Designing a minibinder for a YlbF family regulator

The starting design is an 81-residue minibinder modelled against a YlbF family regulator from a Clostridiales bacterium. All structures and outcomes here are computed, so read every effect on binding as a prediction.

Target sequence: MPEEKTTETAILQMAGSLGRLIREDERYAKLTAAQNAYREDEELNRLIAEYNAQQTALSAAYAEKDRDNDAIRSIDARINTLYMEITENENYKNYVEAKELFDALISEVNDEIMFNITGEYPHHCGGECSGCSGCG

Starting design: NVKEFLIEVSRVVDEIEEKTDDEEIKELIELIKRLVNIIKNLMRQPVPIPPGNLEEKVKILKDMMKELEEMVEKKDKEEGQ

Modelled complex:
Amino acid sequence: MPEEKTTETAILQMAGSLGRLIREDERYAKLTAAQNAYREDEELNRLIAEYNAQQTALSAAYAEKDRDNDAIRSIDARINTLYMEITENENYKNYVEAKELFDALISEVNDEIMFNITGEYPHHCGGECSGCSGCG
Amino acid sequence: NVKEFLIEVSRVVDEIEEKTDDEEIKELIELIKRLVNIIKNLMRQPVPIPPGNLEEKVKILKDMMKELEEMVEKKDKEEGQ
Repeated sequence: MPEEKTTETAILQMAGSLGRLIREDERYAKLTAAQNAYREDEELNRLIAEYNAQQTALSAAYAEKDRDNDAIRSIDARINTLYMEITENENYKNYVEAKELFDALISEVNDEIMFNITGEYPHHCGGECSGCSGCG
Repeated sequence: NVKEFLIEVSRVVDEIEEKTDDEEIKELIELIKRLVNIIKNLMRQPVPIPPGNLEEKVKILKDMMKELEEMVEKKDKEEGQ
């Protein structure tokens, strides 16, 4: 009895070891650095703040009883310009890239776990999988 | 579910647009189509830019579709008299 480990305890110990390995992975370090640079970029933060203010103004313009098409068009055009400036920002691009690489690592880890549970690697539905069962 | 709702909105709006000559209905349809595209763009962001009021815009779109349906119903009754 005292020497018996529960399956739950063993699973959580293995998950903890995995988490520590992922924390040491270069992809996590790059994601953390990119997140910090993203948060600290004053120009990017100003652009995002205006983007959100304009999105709120657009919602208000659409909610008006007598909608002003010219105002809506103007706000939408400004939002599109802001979106371009945000997505062209180097810290934004670096954050997106780092996140994609880290998410790919997490996806690979999940795939390996599923393989060891089911005996099969999960297949991601790409452009070929129009009739693929379990595309969920 | 928002993706499925946008597909249905687009289908209904296109059907109404083909059947109507009413300028007021056409104008509302243009505003609806613009809002659909705005919502689609908000949904495509790979890293969340802060929320952009997506939930509120979806609610507004639902209200505009109800408004469109009521406007079409009124115009049809006027024509049927």

The binder rests its second and third helices, and the loop between them, on a largely helical surface. From helix 2, L31 and L35 meet target Y62, while I38 lies against target L58 and D76. In the loop, Q45 and I49 reach target Y51 and Y83. From helix 3, K57 hydrogen-bonds to target Q55 and S59, I60 and M64 flank target Y62, and E67 forms a salt bridge with target R67.

Every substitution is in the binder, and each candidate is made from and compared with the best design so far.

1. Is I38K + I49M + M64F predicted to bind better, worse or the same? Result: Far worse. I38 loses its nonpolar character beside target L58, I49 changes shape beside target Y51, Y83 and I86, and M64 becomes a rigid ring beside target Y62. The model finds no reliable placement for this binder. Burying a lysine could be costly, but the three effects cannot be separated.

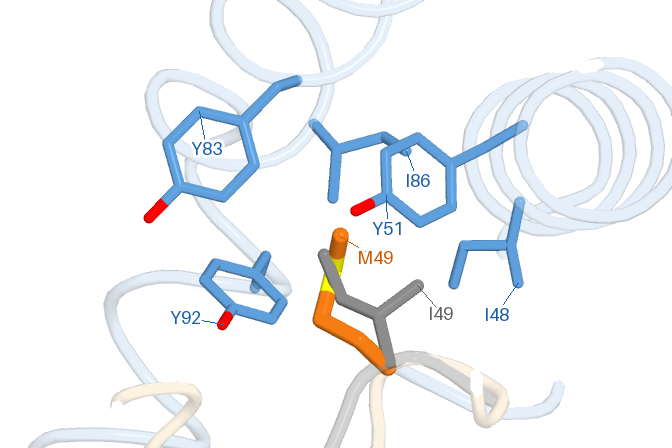
I49M near target Y51, Y83 and I86, with the old side chain gray, the new one orange and target residues blue. The close-ups each come from a single predicted structure, whose polar contacts are dashed; the text goes by what most predictions agree on, which may be fewer bonds.

2. What is the predicted effect of K57P + I60V on binding? Result: Strongly unfavourable. Proline cannot supply the hydrogen bonds from K57 to target Q55 and S59, and valine has less reach than I60 toward target Y62. No dependable complex emerges, perhaps because proline also disrupts helix 3.

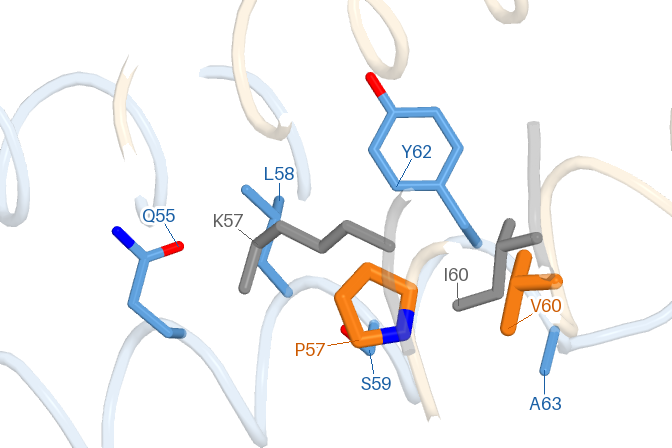
K57P and I60V near target Q55, S59 and Y62.

3. After L35K + I49Y + P50E, does predicted binding go down? Result: Yes, steeply. Charges replace L35, which lies on target Y62, and P50, which lies on target I48 and N52, while a bulky ring replaces I49. Those charges may suit the greasy patches poorly, but the binding arrangement is too uncertain to show new contacts.

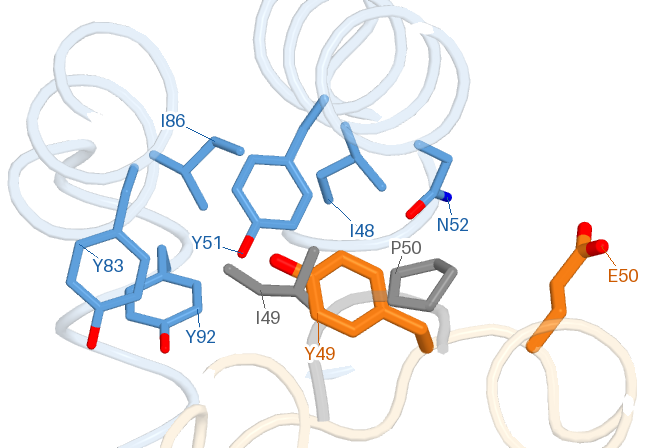
I49Y and P50E near target I48, Y51, N52 and Y83.

4. Is the binder expected to bind better with G52P + I60P? Result: No, far worse. G52 only grazes target N52 and Q55, whereas I60 rests on target S59 and Y62. The model cannot settle on a complex. Proline restricts the backbone and lacks an amide hydrogen, so it may distort both the loop and helix 3.

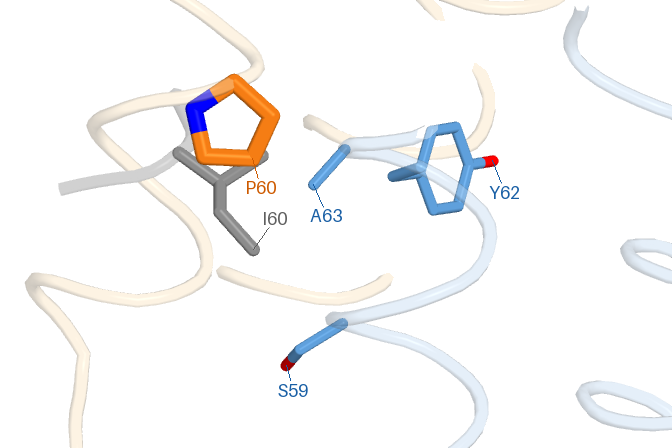
I60P near target S59, Y62 and A63.

5. Is L42F + M64K a predicted help, a hindrance or neither? Result: A major hindrance. L42, lightly touching target Y51 and Q55, grows into a ring. M64 becomes positively charged beside target Y62 and R67, where the arginine could repel it. Without a trustworthy placement, that remains an inference.

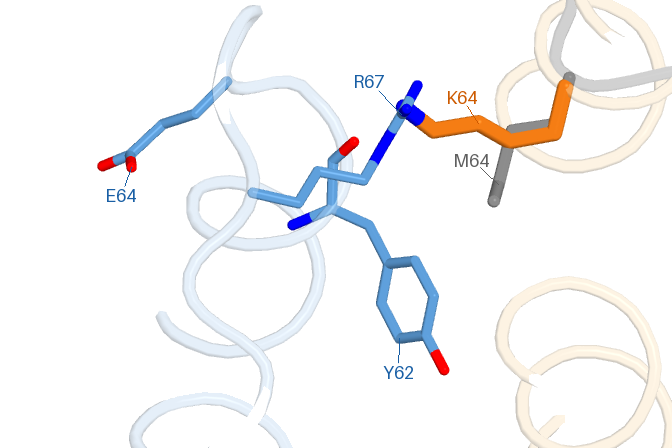
M64K laid onto the earlier design's pose, near target Y62, E64 and R67.

6. Is predicted binding worse or better with Q45M + K57H? Result: Better. M45 gives up glutamine's hydrogen bond to target Y51 and packs against both that ring and target Y83. H57 still hydrogen-bonds to target Q55 and S59, and now also packs against them and target L58. Elsewhere, salt bridges form from E27 to target R73 and from R34 to target D76, though L31 loses some packing. Closer nonpolar contact plausibly helps, and both substitutions are carried forward.

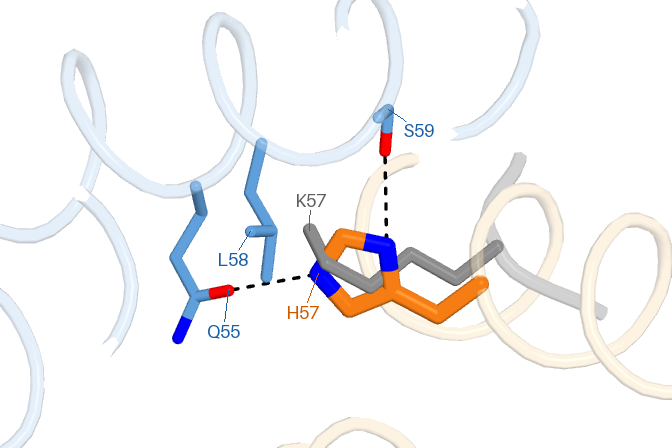
K57H near target Q55, L58 and S59.

7. Does R34H + L42R leave predicted binding better, worse or the same? Result: Worse. H34 hydrogen-bonds to target D76 in place of arginine's salt bridge. R42 hydrogen-bonds to target N52 but abandons the packing that L42 now makes on target Y51 and Q55. The new polar contacts apparently do not repay the losses.

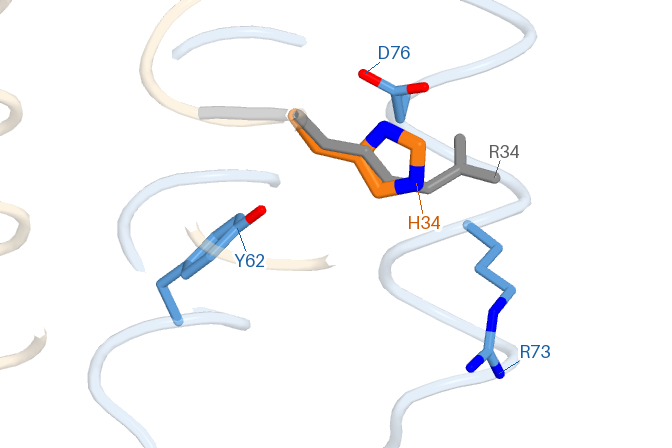
R34H near target Y62, R73 and D76.

8. How does E27D + R34I + I38V affect modelled binding? Result: It is about neutral. The shorter D27 loses the hydrogen bond to target N69 and the salt bridge to target R73. I34 trades the salt bridge with target D76 for packing on target I72 and D76, and removes a positive charge near target R73. V38 keeps target L58 but loses target I79. Gains and losses may cancel, and the candidate is not kept.

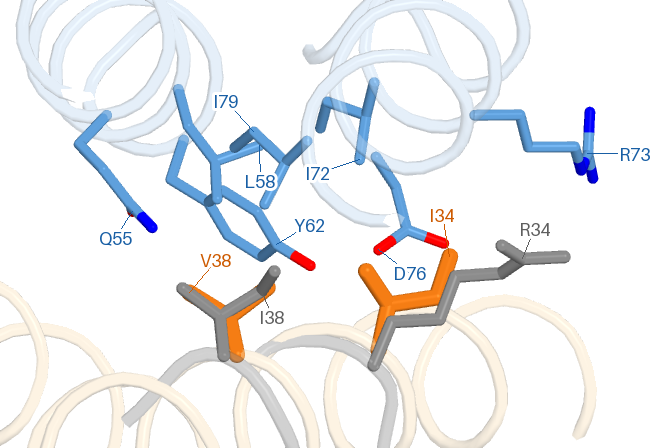
R34I and I38V near target L58, I72, R73, D76 and I79.

9. Does predicted binding fall after L35Y + L42F? Result: Yes, by a large margin. Y35 keeps target Y62 and adds target L58, while F42 touches target Y51 and Q55 as leucine does. However, E27 and L31 lose contact with target N69, and E27 loses its salt bridge. The larger rings may shift helix 2 even while making contacts of their own.

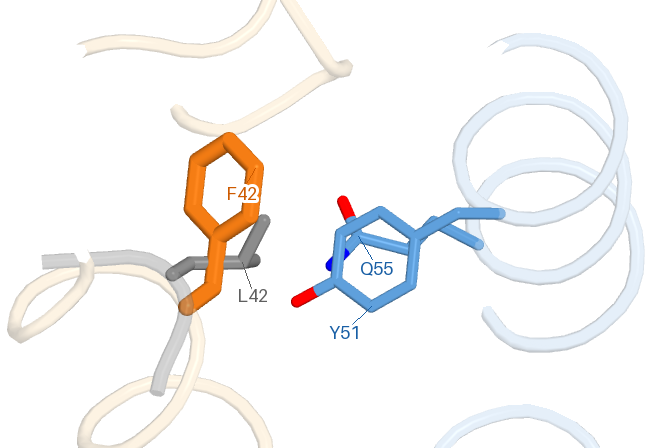
L42F near target Y51 and Q55.

10. Does N37R + I38L + L42F improve predicted binding? Result: No, it worsens it. N37 only brushes target N80, whereas R37 forms a salt bridge with target D76. L38 keeps isoleucine's partners, target L58 and I79, and F42 retains target Y51 but loses target Q55. Phenylalanine at 42 is a recurring suspect, although it has not been changed alone.

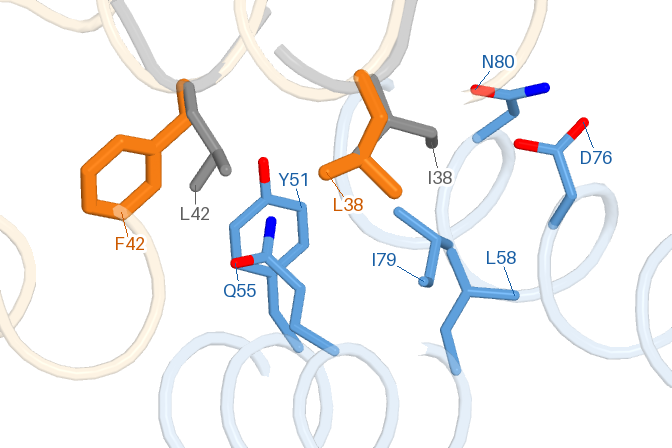
I38L and L42F near target Y51, Q55, L58 and I79.

11. Would N41E + M45I be expected to help, hinder or do neither? Result: It hinders greatly. N41 packs on target Y83, but E41 finds no lasting partner. I45 only skims the target Y51 and Y83 rings that methionine lies against. The loop gains other contacts while helix 2 loses some, suggesting that a weaker hold around target Y83 unsettles the interface.

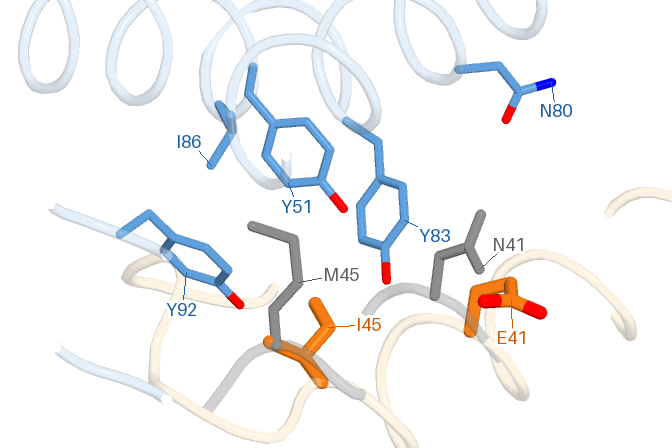
N41E and M45I near target Y51, Y83 and Y92.

12. Is modelled binding worse or better with E27D + L31N + L35F? Result: Far worse. D27 loses target N69 and R73. N31 touches target Y62 but lacks leucine's backbone hydrogen bond to it and its packing on target N69 and I72. F35 keeps target Y62 and adds target S59, and R34 loses its salt bridge. Since E27D appears in neutral candidate 8, replacing the leucines is the likelier cause.

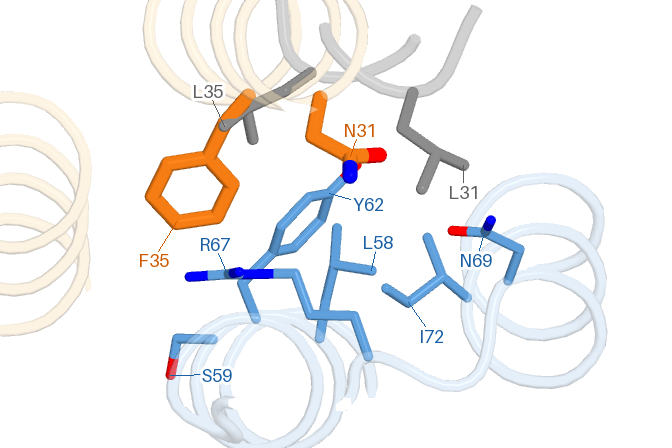
L31N and L35F near target S59, Y62, N69 and I72.

13. Is L31P + P50L better, worse or the same for predicted binding? Result: Far worse. P31 touches target Y62 but loses the backbone hydrogen bond and the packing on target N69 and I72. L50 loses proline's faint contact with target N52. E27 and I38 also shed contacts, which would fit a proline disturbing helix 2.

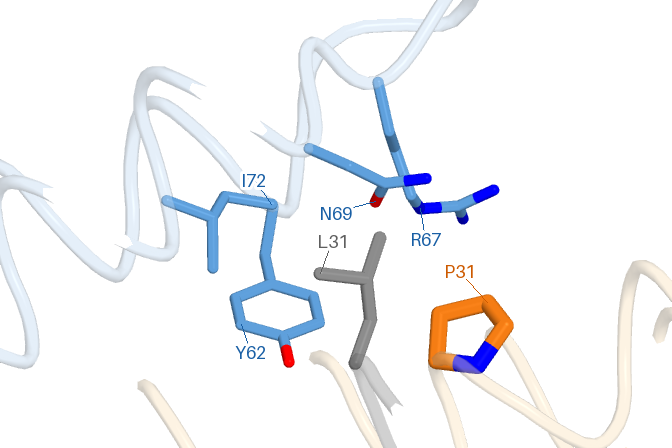
L31P near target Y62, N69 and I72.

14. What effect is E27I + M45V expected to have on binding? Result: Essentially none. I27 merely brushes target N69 and R73, giving up glutamate's polar bonds. V45 leaves target Y51 but packs on target Y83 and Y92. Its continued hold on target Y83 may explain the contrast with candidate 11, though the accompanying substitutions differ. Neither change is kept.

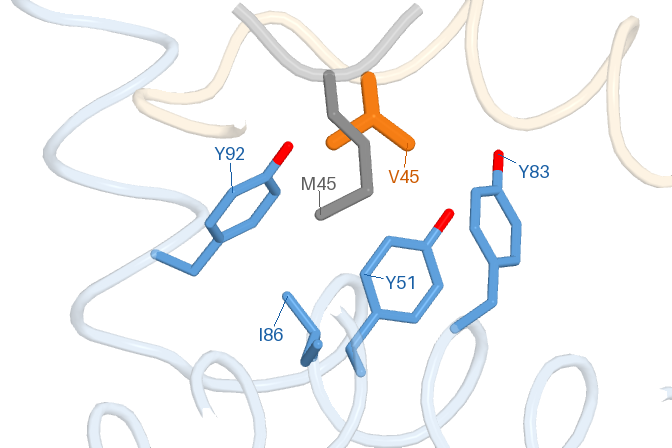
M45V near target Y51, Y83 and Y92.

15. With E27D + M43L + N53I, does predicted binding go down? Result: No, it goes up. D27 loses its links to target N69 and R73, and neither M43 nor L43 makes lasting contact with the target. I53 packs on target Q55, as asparagine does. A more nonpolar surface there might help, but the contacts do not explain the gain. All three substitutions are carried forward.

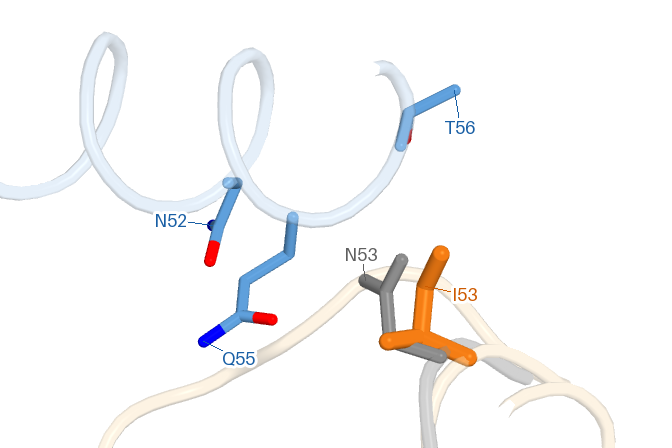
N53I near target N52, Q55 and T56.

16. Is the binder predicted to bind better with E30L + I38A + P48M? Result: No, worse. L30 loses the salt bridge that E30 makes with target R73. The small A38 hardly reaches target L58 and loses target I79. Unlike P48, M48 touches the target, at its Y38 and I48, but this addition at the edge seems not to offset the losses along helix 2.

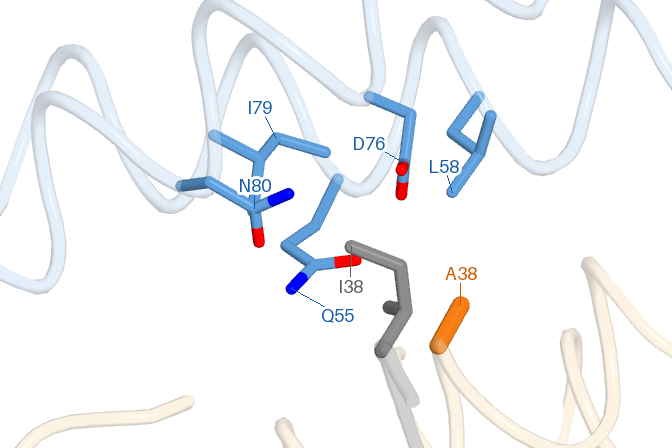
I38A near target L58, D76 and I79.

17. Is N1S + I38V a help, a hindrance or neither for computed binding? Result: Neither, really. Position 1 has no lasting target contact before or after. V38 keeps target L58 and loses target I79, as in candidate 8, so a slightly smaller branched side chain appears to suffice. The best design so far is unchanged.

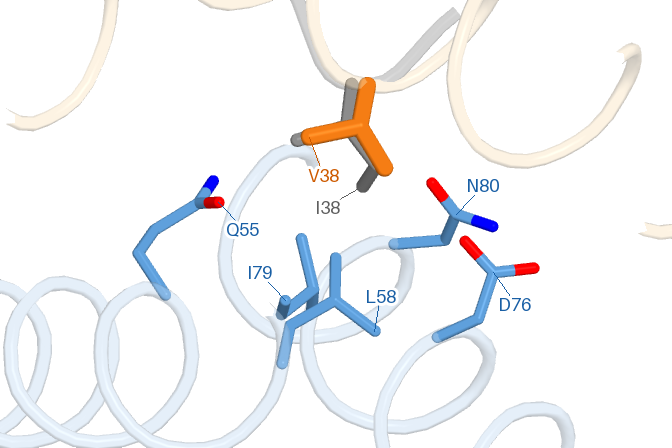
I38V near target L58, D76 and I79.

18. Is expected binding worse or better with L28M + R44D + E67L? Result: Worse. M28, like leucine, only grazes target R67, and D44 loses arginine's slight contact with target Y83. L67 cannot form glutamate's salt bridge with target R67. That loss is a plausible cause, although L31 also leaves target I72 and L35 loses its backbone hydrogen bond to target Y62.

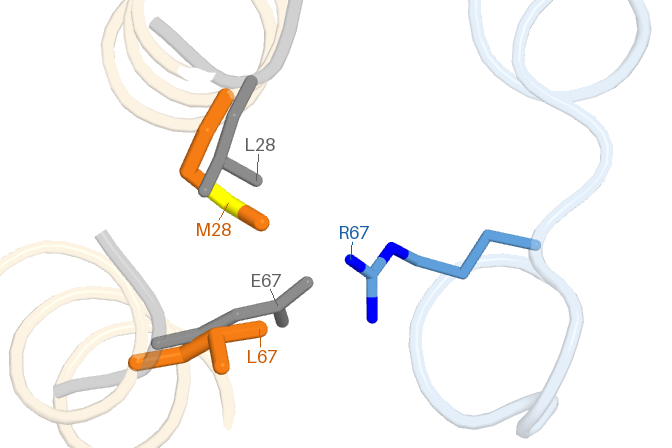
L28M and E67L near target R67.

The best design overall is candidate 15, which carries E27D + M43L + Q45M + N53I + K57H. It is predicted to bind far better than the starting design, with a well-defined modelled interface.

Final design: NVKEFLIEVSRVVDEIEEKTDDEEIKDLIELIKRLVNIIKNLLRMPVPIPPGILEEHVKILKDMMKELEEMVEKKDKEEGQ

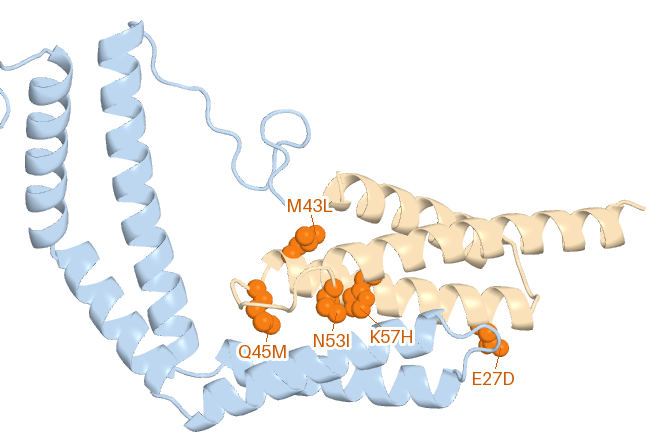
The whole final complex, with the target pale blue, the binder pale orange and the side chains that differ from the start as orange spheres.

What does this target want from a binder? Because substitutions come in groups, the lessons for single positions are inferences. The predictions favor moderately sized nonpolar side chains around target Y62: leucine at binder positions 31 and 35, whose backbones also hydrogen-bond to it, with isoleucine at 60 and methionine at 64. They favor isoleucine or valine at 38 against target L58, and leucine at 42 against target Y51 and Q55.

At the aromatic patch formed by target Y51, Y83 and Y92, the predictions favor methionine at 45, with valine apparently tolerated, supported by N41, P46 and V47. Along helix 3, the favored design places isoleucine at 53 on target Q55, and histidine at 57 to hydrogen-bond with target Q55 and pack on target S59.

It also keeps salt bridges from E30 to target R73, R34 to target D76 and E67 to target R67, although isoleucine at 34 appears in a neutral candidate and the bridge from position 27 seems dispensable. The predictions argue against proline within the contacting helices, charges at the nonpolar positions 35, 38, 42 and 64, aromatic rings at 35 and 42, and shrinking 38 to alanine.